# Fitting a minibinder to pyruvate dehydrogenase E1 subunit beta

An exposed isoleucine near the end of a helix marks this site on the pyruvate dehydrogenase E1 component subunit beta of flowering plants (Mesangiospermae). A 76-residue minibinder covered it, paired a strand with the neighboring target strand, and laid a helix against an aromatic patch beyond. All structures and binding effects here were computed, and however reasonable they look, none was measured.

Target sequence: MQCYAAWYAHVPGLKVLAPYSAEDARGLLKAAIRDPDPVVFLENELLYGESFPVSAEVLDSSFCLPIGKAKIERQGKDVTITAFSKMVGYALQAADILAKEGISAEVINLRSIRPLDRATINASVRKTNRLVTVEEGFPQHGIGAEICMSVVEDSFEYLDAPVERIAGADVPMPYAANLERMAVPQVDDIVRAAKRACYRAAVPMAATA

Starting binder: GKFEGDDDDLVSQWVRELLKEEAEEDPEVRGLRVALFRLGELRVWVLSKDPEARAIIVAFFRPLEKAVEEEERRRR

Here is the predicted structure of the unmutated complex.
């Protein structure tokens, strides 16, 4: 569980990176080596067994990715889903399911937790009008809260539905409570959140009085 | 390509090769210090060109992370 990203990201003067793909890991690690500030690089060991295709460009010795820039892993028009690390893969699976049901989800791989790519996130939400944030950590004081506030600050008038925040369970983990399901978000949790955001868009917020 | 390898030693070798390449182009990289520690499934690399800053960052956060891991174990 990556509940530690928020701890490191709270510290001014640190840069915090969370790669998803082999491209992310190679390009962001080179950037971290070159950066003048301290960098915390968060790798998930469960992704070590994943096979990620890489282009010849990524293997080139000059390949380097900018810190603070997210990647749009999947283009979409109906809802924006932000994720980092392992949750990017889950978000992509959710986007496939949503597409079969007629919902076009845009998936943003954050890559950088601090600094956060506010511009990419806000541009996406201004296009899709809906936001789902996904993280493994607990919701309170998490990365999703920071993303949500960034969108409220810069793009509040573009939201057609409340932001959906998907995070790890913020409860004691009783033994009988299906520990795996309660520990981290699942693909179905993301699908349901995206549907809630899209179906609520059928009732404009401005019409509520 | 894809990630090849059977353990964490391959990733550590890759990091060392990148450090060598970058140090040839930028003398400041020779002062870079890297710490690695593990938190369950997470690997945390702390990279800093100031070894005292790196040591402070690691000393500050590592005990907190250990305390959280110990509390999670006690609840099981």
């Amino acid at each position: 569980m990556q509940c530690y990203a928020a701890w490191y990201a709270h510290v001014p003067g640190l840069k915090v990176l969370a790669p998803y793909s082999a491209e992310d890991a190679r390009g962001l690690l080179k950037a971290a080596i070159r950066d003048p500030d301290p960098v915390v690089f968060l790798e998930n060991e469960l992704l070590y067994g994943e096979s990620f295709p890489v282009s010849a460009e990524v293997l080139d010795s000059s390949f380097c990715l900018p810190i603070g820039k997210a990647k749009i892993e999947r283009q979409g028009k109906d809802v924006t889903i932000t994720a980092f690390s392992k949750m990017v893969g889950y978000a992509l699976q959710a986007a496939d399911i949503l597409a079969k049901e007629g919902i076009s989800a845009e998936v943003i791989n954050l890559r950088s937790i601090r600094p956060l790519d506010r511009a990419t996130i806000n541009a996406s939400v201004r296009k899709t009008n809906r936001l789902v944030t996904v993280e493994e950590g607990f919701p309170q004081h998490g990365i999703g809260a920071e993303i949500c506030m960034s969108v409220v600050e810069d793009s509040f008038e573009y939201l057609d539905a409340p932001v959906e925040r998907i995070a790890g369970a913020d409860v004691p983990m009783p033994y009988a409570a299906n520990l795996e399901r309660m520990a981290v978000p699942q693909v179905d949790d993301i699908v349901r959140a995206a549907k809630r955001a899209c179906y609520r868009a059928a009732v404009p917020m401005a019409a509520t009085a | 390509g894809k990630f090849e390898g059977d353990d964490d030693d391959l990733v550590s070798q890759w990091v060392r090769e990148l450090l060598k390449e970058e140090a040839e182009e930028d003398p400041e990289v020779r002062g870079l210090r890297v710490a690695l520690f593990r938190l369950g499934e997470l690997r945390v690399w702390v990279l800093s060109k100031d070894p005292e800053a790196r040591a402070i960052i690691v000393a500050f956060f590592r005990p907190l992370e250990k305390a959280v891991e110990e509390e999670e174990r006690r609840r099981r």

Every mutation was on the binder. Each candidate was compared with the baseline, the best design up to that point, and its mutations were kept only if it scored above that design.

## 1. I57L

I57, in the binder's third helix, rested against target L14 and P38. Predicted affinity was higher with leucine, which became part of the baseline.

L57 kept L14 but left P38. Nearby, binder F60 and F61 reached target Y8 and V40, respectively, while the binder's N-terminus lost contacts. Moving the side chain's branch point may have let the helix settle more comfortably.

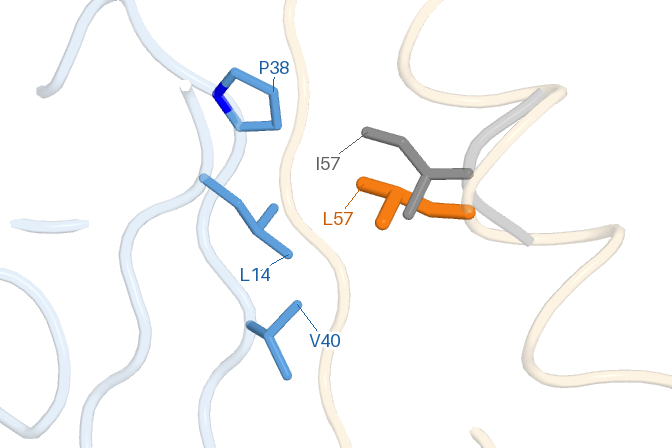
I57L beside target L14, P38 and V40, with the old side chain in gray, the new one in orange and target residues in blue. The close-ups each come from a single predicted structure, whose polar contacts are dashed; the text follows the consensus of the predictions, so the two can differ.

## 2. F60Y

Binder F60, a turn along the same helix, lay against target Y8. The tyrosine version scored below the baseline.

Y60 touched both target W7 and Y8, so reaching more aromatic surface was not enough. Its hydroxyl may have given up water without finding a hydrogen-bond partner.

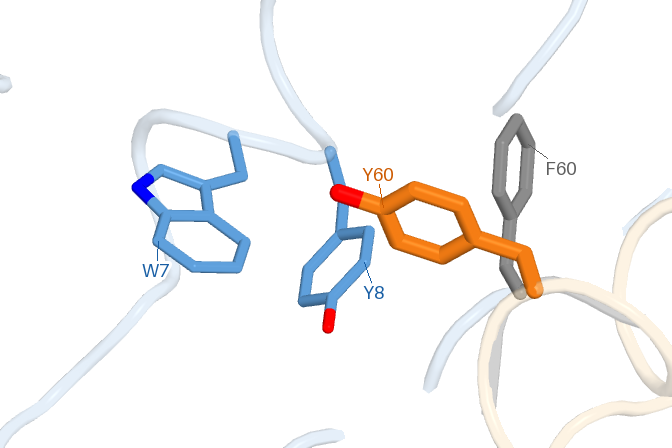
F60Y with target W7 and Y8.

## 3. E71L

Late in the third helix, binder E71 contacted target A177. Leucine here was predicted to diminish binding.

L71 found no lasting partner, and binder F61 lost target V40. This edge of the interface probably suited a polar side chain better.

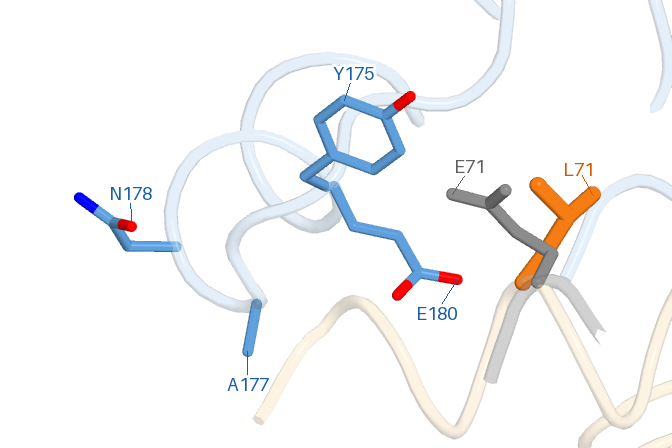
E71L near target Y175, A177, N178 and E180.

## 4. V11W

Binder V11, in the first helix, sat against target E43 and Y48. Tryptophan left predicted affinity essentially unchanged, so valine stayed.

W11 reached target A25 and L29 and hydrogen-bonded to E43, but gave up Y48, while binder W14 lost A25. The gains and losses apparently canceled.

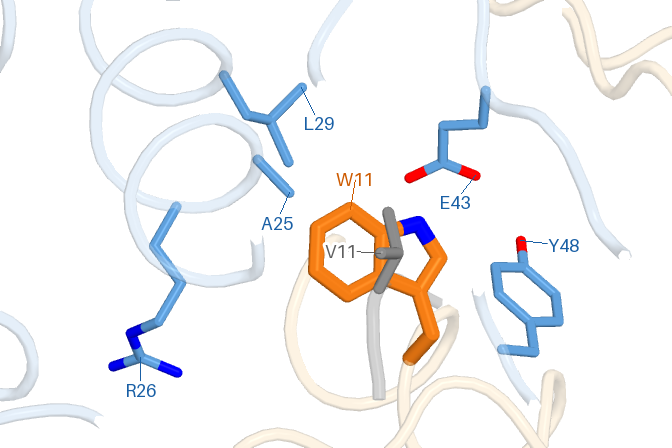
V11W among target A25, R26, L29, E43 and Y48.

## 5. A53E/R75A

At opposite ends of the third helix, binder A53 grazed target P38 and binder R75 formed a salt bridge with target E180. Together, the mutations lowered predicted affinity.

E53 leaned more fully on P38, whereas A75 had no stable contact. Either losing the bridge or putting a charge against proline could have been responsible, and neither mutation was tried alone.

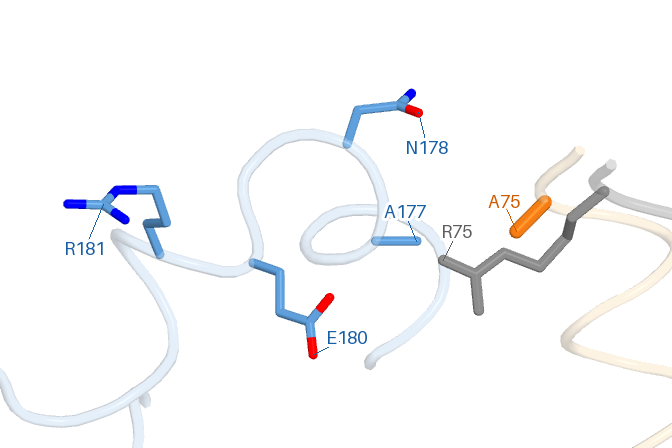
R75A near target A177, N178, E180 and R181.

## 6. K49R

From the loop after the binder's second strand, K49 hydrogen-bonded to the backbone of target I33, R34 and D35. Arginine was predicted to boost binding and was retained.

R49 kept the bonds to I33 and R34 and lay against target P36. Elsewhere, binder E17 gained a salt bridge with target R26. Carbonyls at a helix end welcome a positive donor, and arginine's flat guanidinium group plausibly supplied one while also covering the proline.

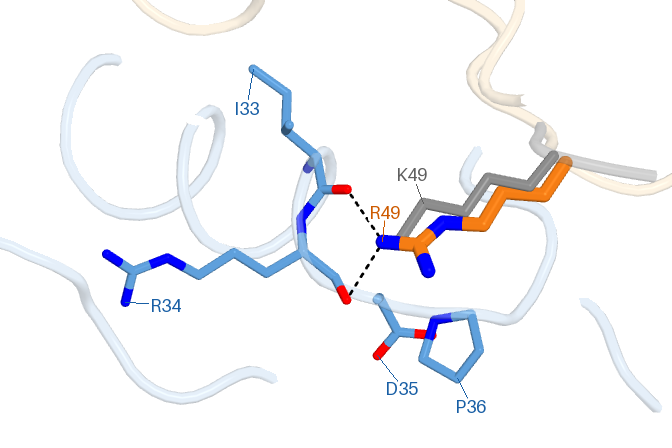
K49R with target I33, R34, D35 and P36.

## 7. D8L

D8, in the loop before the binder's first helix, only brushed target Y48. With leucine, predicted affinity was lower.

L8 made no persistent target contact, and binder E17 lost its bridge to target R26. A hydrophobic group with nothing to cover offers little, though the contacts did not establish the cause.

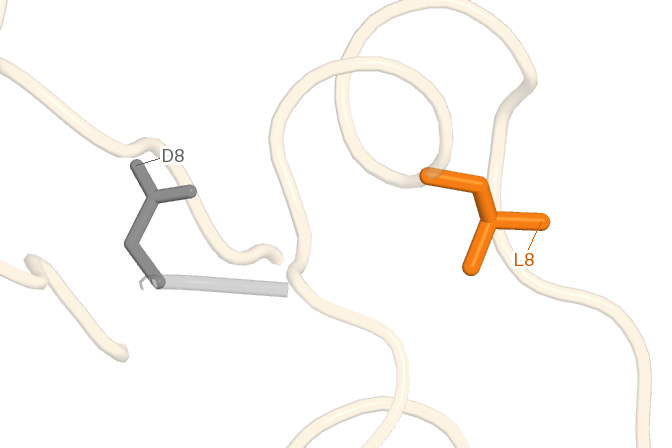
D8L, with the old binder overlaid on the new pose and no target residue near enough to draw.

## 8. L47A

Binder L47, on the second strand, nestled against target A32 and I33 while its backbone paired with target V39. The alanine candidate scored far below the baseline.

A47 preserved the backbone hydrogen bond but reached neither A32 nor I33. Shortening the side chain probably left a hydrophobic gap that strand pairing could not compensate for.

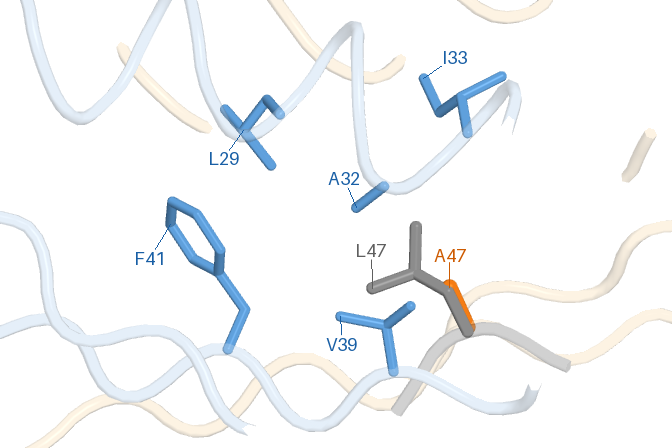
L47A among target L29, A32, I33, V39 and F41.

## 9. E25K

E25, at the end of the binder's first helix, had no regular partner on the target. Reversing its charge raised predicted affinity, and K25 joined the baseline.

The local contacts did not explain this, since K25 sat near the likewise positive target R34. The benefit may have been indirect: binder L47 added packing against target V39, and binder R43 switched its salt bridge from target E45 to E43, although binder R75 lost its bridge to target E180.

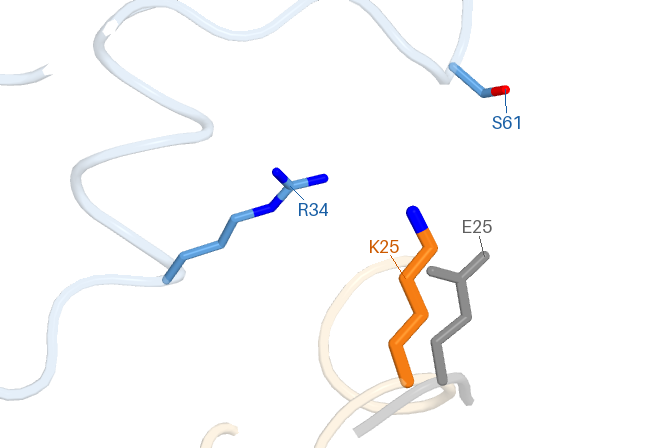
E25K near target R34 and S61.

## 10. V29I/W45Y

Binder V29, in the second helix, skimmed target I33. Binder W45, on the second strand, met target F41 through both backbone pairing and packing, and hydrogen-bonded to target E43. The double mutant scored below the baseline.

I29 pressed closer to I33, and Y45 kept F41 but lacked the hydrogen bond to E43. That loss was a plausible cause, though this candidate could not separate the mutations.

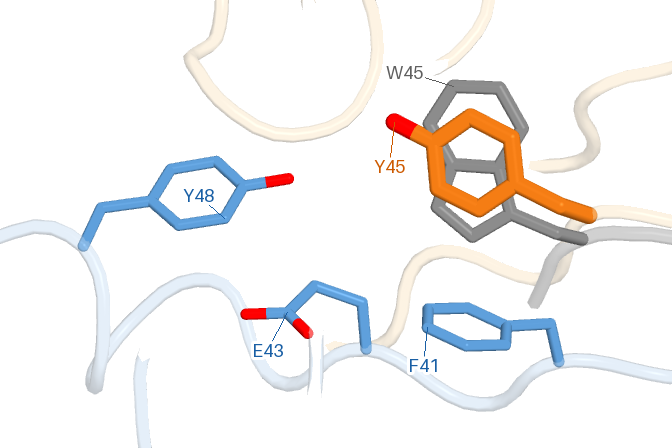
W45Y with target F41, E43 and Y48.

## 11. W45Y

Here binder W45, with its contacts to target F41 and E43, was replaced alone. Predicted affinity was again lower.

Y45 held F41 without bonding to E43, and binder R43 shifted its bridge from target E43 to E45. Tyrosine was therefore a liability in this background even without V29I, perhaps because E43 was left less well partnered.

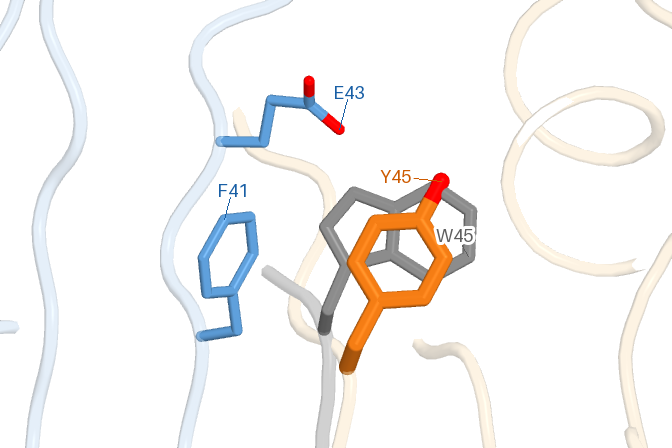
W45Y beside target F41 and E43.

## 12. K25Q/A67Y

Binder K25 lay near target R34, while binder A67, in the third helix, had no consistent target contact. This pair was predicted to diminish binding sharply.

Q25 engaged nothing steadily, and Y67 only grazed target P174. Giving up the lysine or adding a poorly accommodated ring might have hurt, but the contacts did not account for so large a drop.

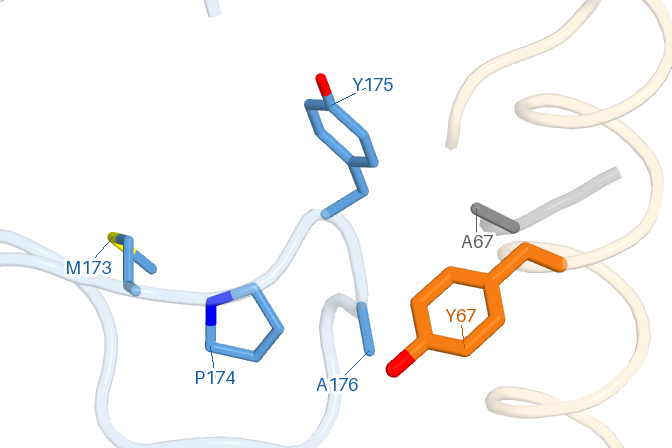
A67Y near target M173, P174, Y175 and A176.

## 13. L18E/W45K

Binder L18, in the middle of the first helix, covered target L29, K30 and I33, and binder W45 met target F41 and E43. Predicted affinity was far lower with both replaced.

E18 formed salt bridges with target R26 and K30, and K45 bridged to E43 while keeping F41. However, the leucine's packing was gone. The new charge pairs apparently could not repay the loss of hydrophobic burial, though each mutation's share remained unknown.

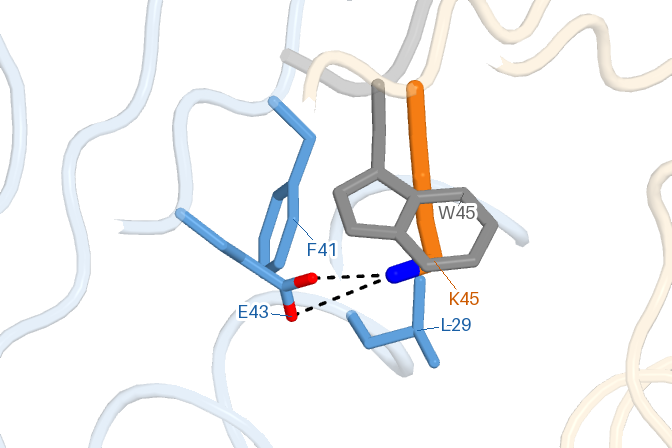
W45K with target L29, F41 and E43.

## 14. L18R

This candidate changed only binder L18, the residue over target L29, K30 and I33. It scored far below the baseline.

R18 retained just L29, and binder E17 lost its bridge to target R26. Since candidates with either charge at position 18 fared badly, the likeliest requirement was a nonpolar side chain that fitted the target helix.

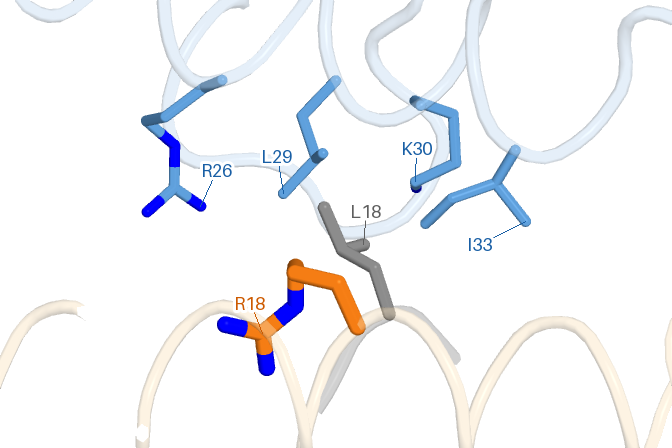
L18R among target R26, L29, K30 and I33.

## 15. R49F

Binder R49 donated hydrogen bonds to the backbone of target I33 and R34 and rested on P36. Phenylalanine was predicted to diminish binding greatly.

F49 made only glancing contact from target I33 through P36. Its ring has no donor for those carbonyls, which probably explains why both lysine and arginine suited this spot where bulk alone did not.

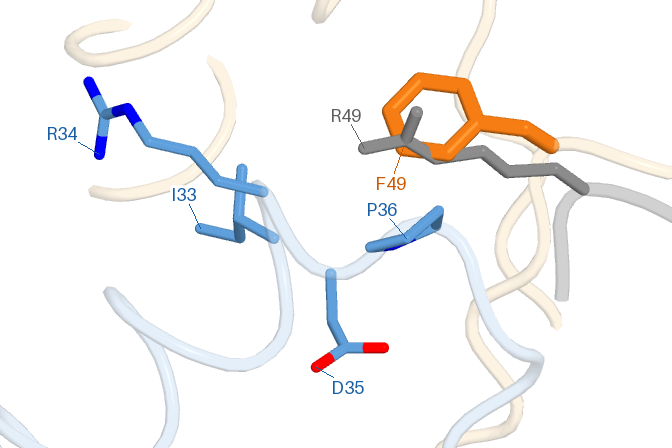
R49F beside target I33, R34, D35 and P36.

## 16. D9S/W45Y

Binder D9, just before the first helix, held its negative charge close to target E43. Binder W45 hydrogen-bonded to that same glutamate and lay on target F41. The combination scored above the baseline and replaced it.

S9 had no steady partner, Y45 packed against F41 and E43, and binder V29 and L42 gained target I33 and F138, respectively. Because W45Y alone had lowered predicted affinity on the same baseline, D9S made the difference, probably by relieving repulsion with E43. Whether serine would have done as well alongside tryptophan was not tested.

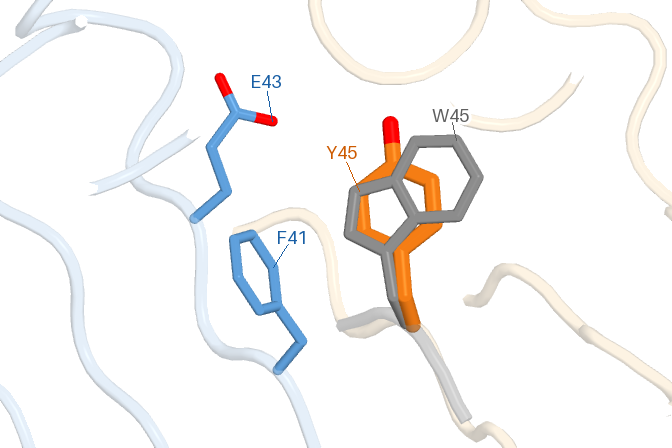
W45Y in the D9S/W45Y candidate, with target F41 and E43.

## 17. W14K

Binder W14, in the first helix, lay across target A25 and R26. With lysine, predicted affinity was much lower, and the baseline stood.

K14 touched target L29 but brought a positive charge near R26, which also lost its bridge to binder E17. Trading a broad ring for a repelling charge likely hurt both packing and electrostatics.

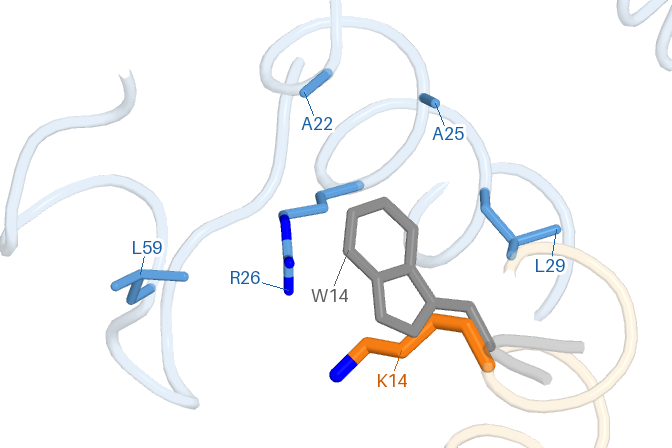
W14K among target A22, A25, R26, L29 and L59.

## What this target wants from a binder

The best design of the series was candidate 16, carrying D9S/E25K/W45Y/K49R/I57L. It scored far above the starting binder, and its interface was predicted with confidence.

Final binder: GKFEGDDDSLVSQWVRELLKEEAEKDPEVRGLRVALFRLGELRVYVLSRDPEARAILVAFFRPLEKAVEEEERRRR

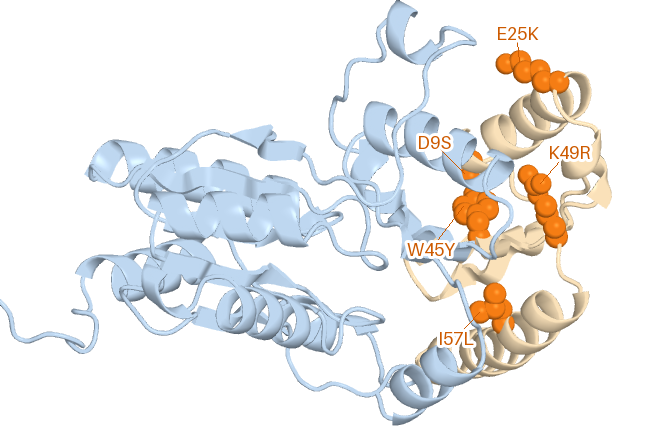
The final complex, with the target in pale blue, the binder in pale orange and side chains that differ from the start as orange spheres.

The predictions favor hydrophobic cover for the target helix from A25 to I33: a broad ring at binder position 14 and leucines at 18 and 47. Beside it, the backbones of binder residues 41, 43, 45 and 47 pair with target E45, E43, F41 and V39. Binder position 49 does best with a positive hydrogen-bond donor, preferably arginine, facing the carbonyls at the end of the target helix.

On the patch around target W7, L14 and V40, the models prefer leucine at binder position 57 and phenylalanine at 60. Near target E43 they favor neutral serine at binder position 9, and tyrosine at 45 came out ahead only in its company. Lysine is preferred at binder position 25, for unclear reasons.

The predictions argue against charging binder positions 14 or 18, shrinking 47, removing the donor at 49, or placing leucine at the peripheral positions 8 and 71. They also warn against giving up hydrophobic packing in exchange for new salt bridges.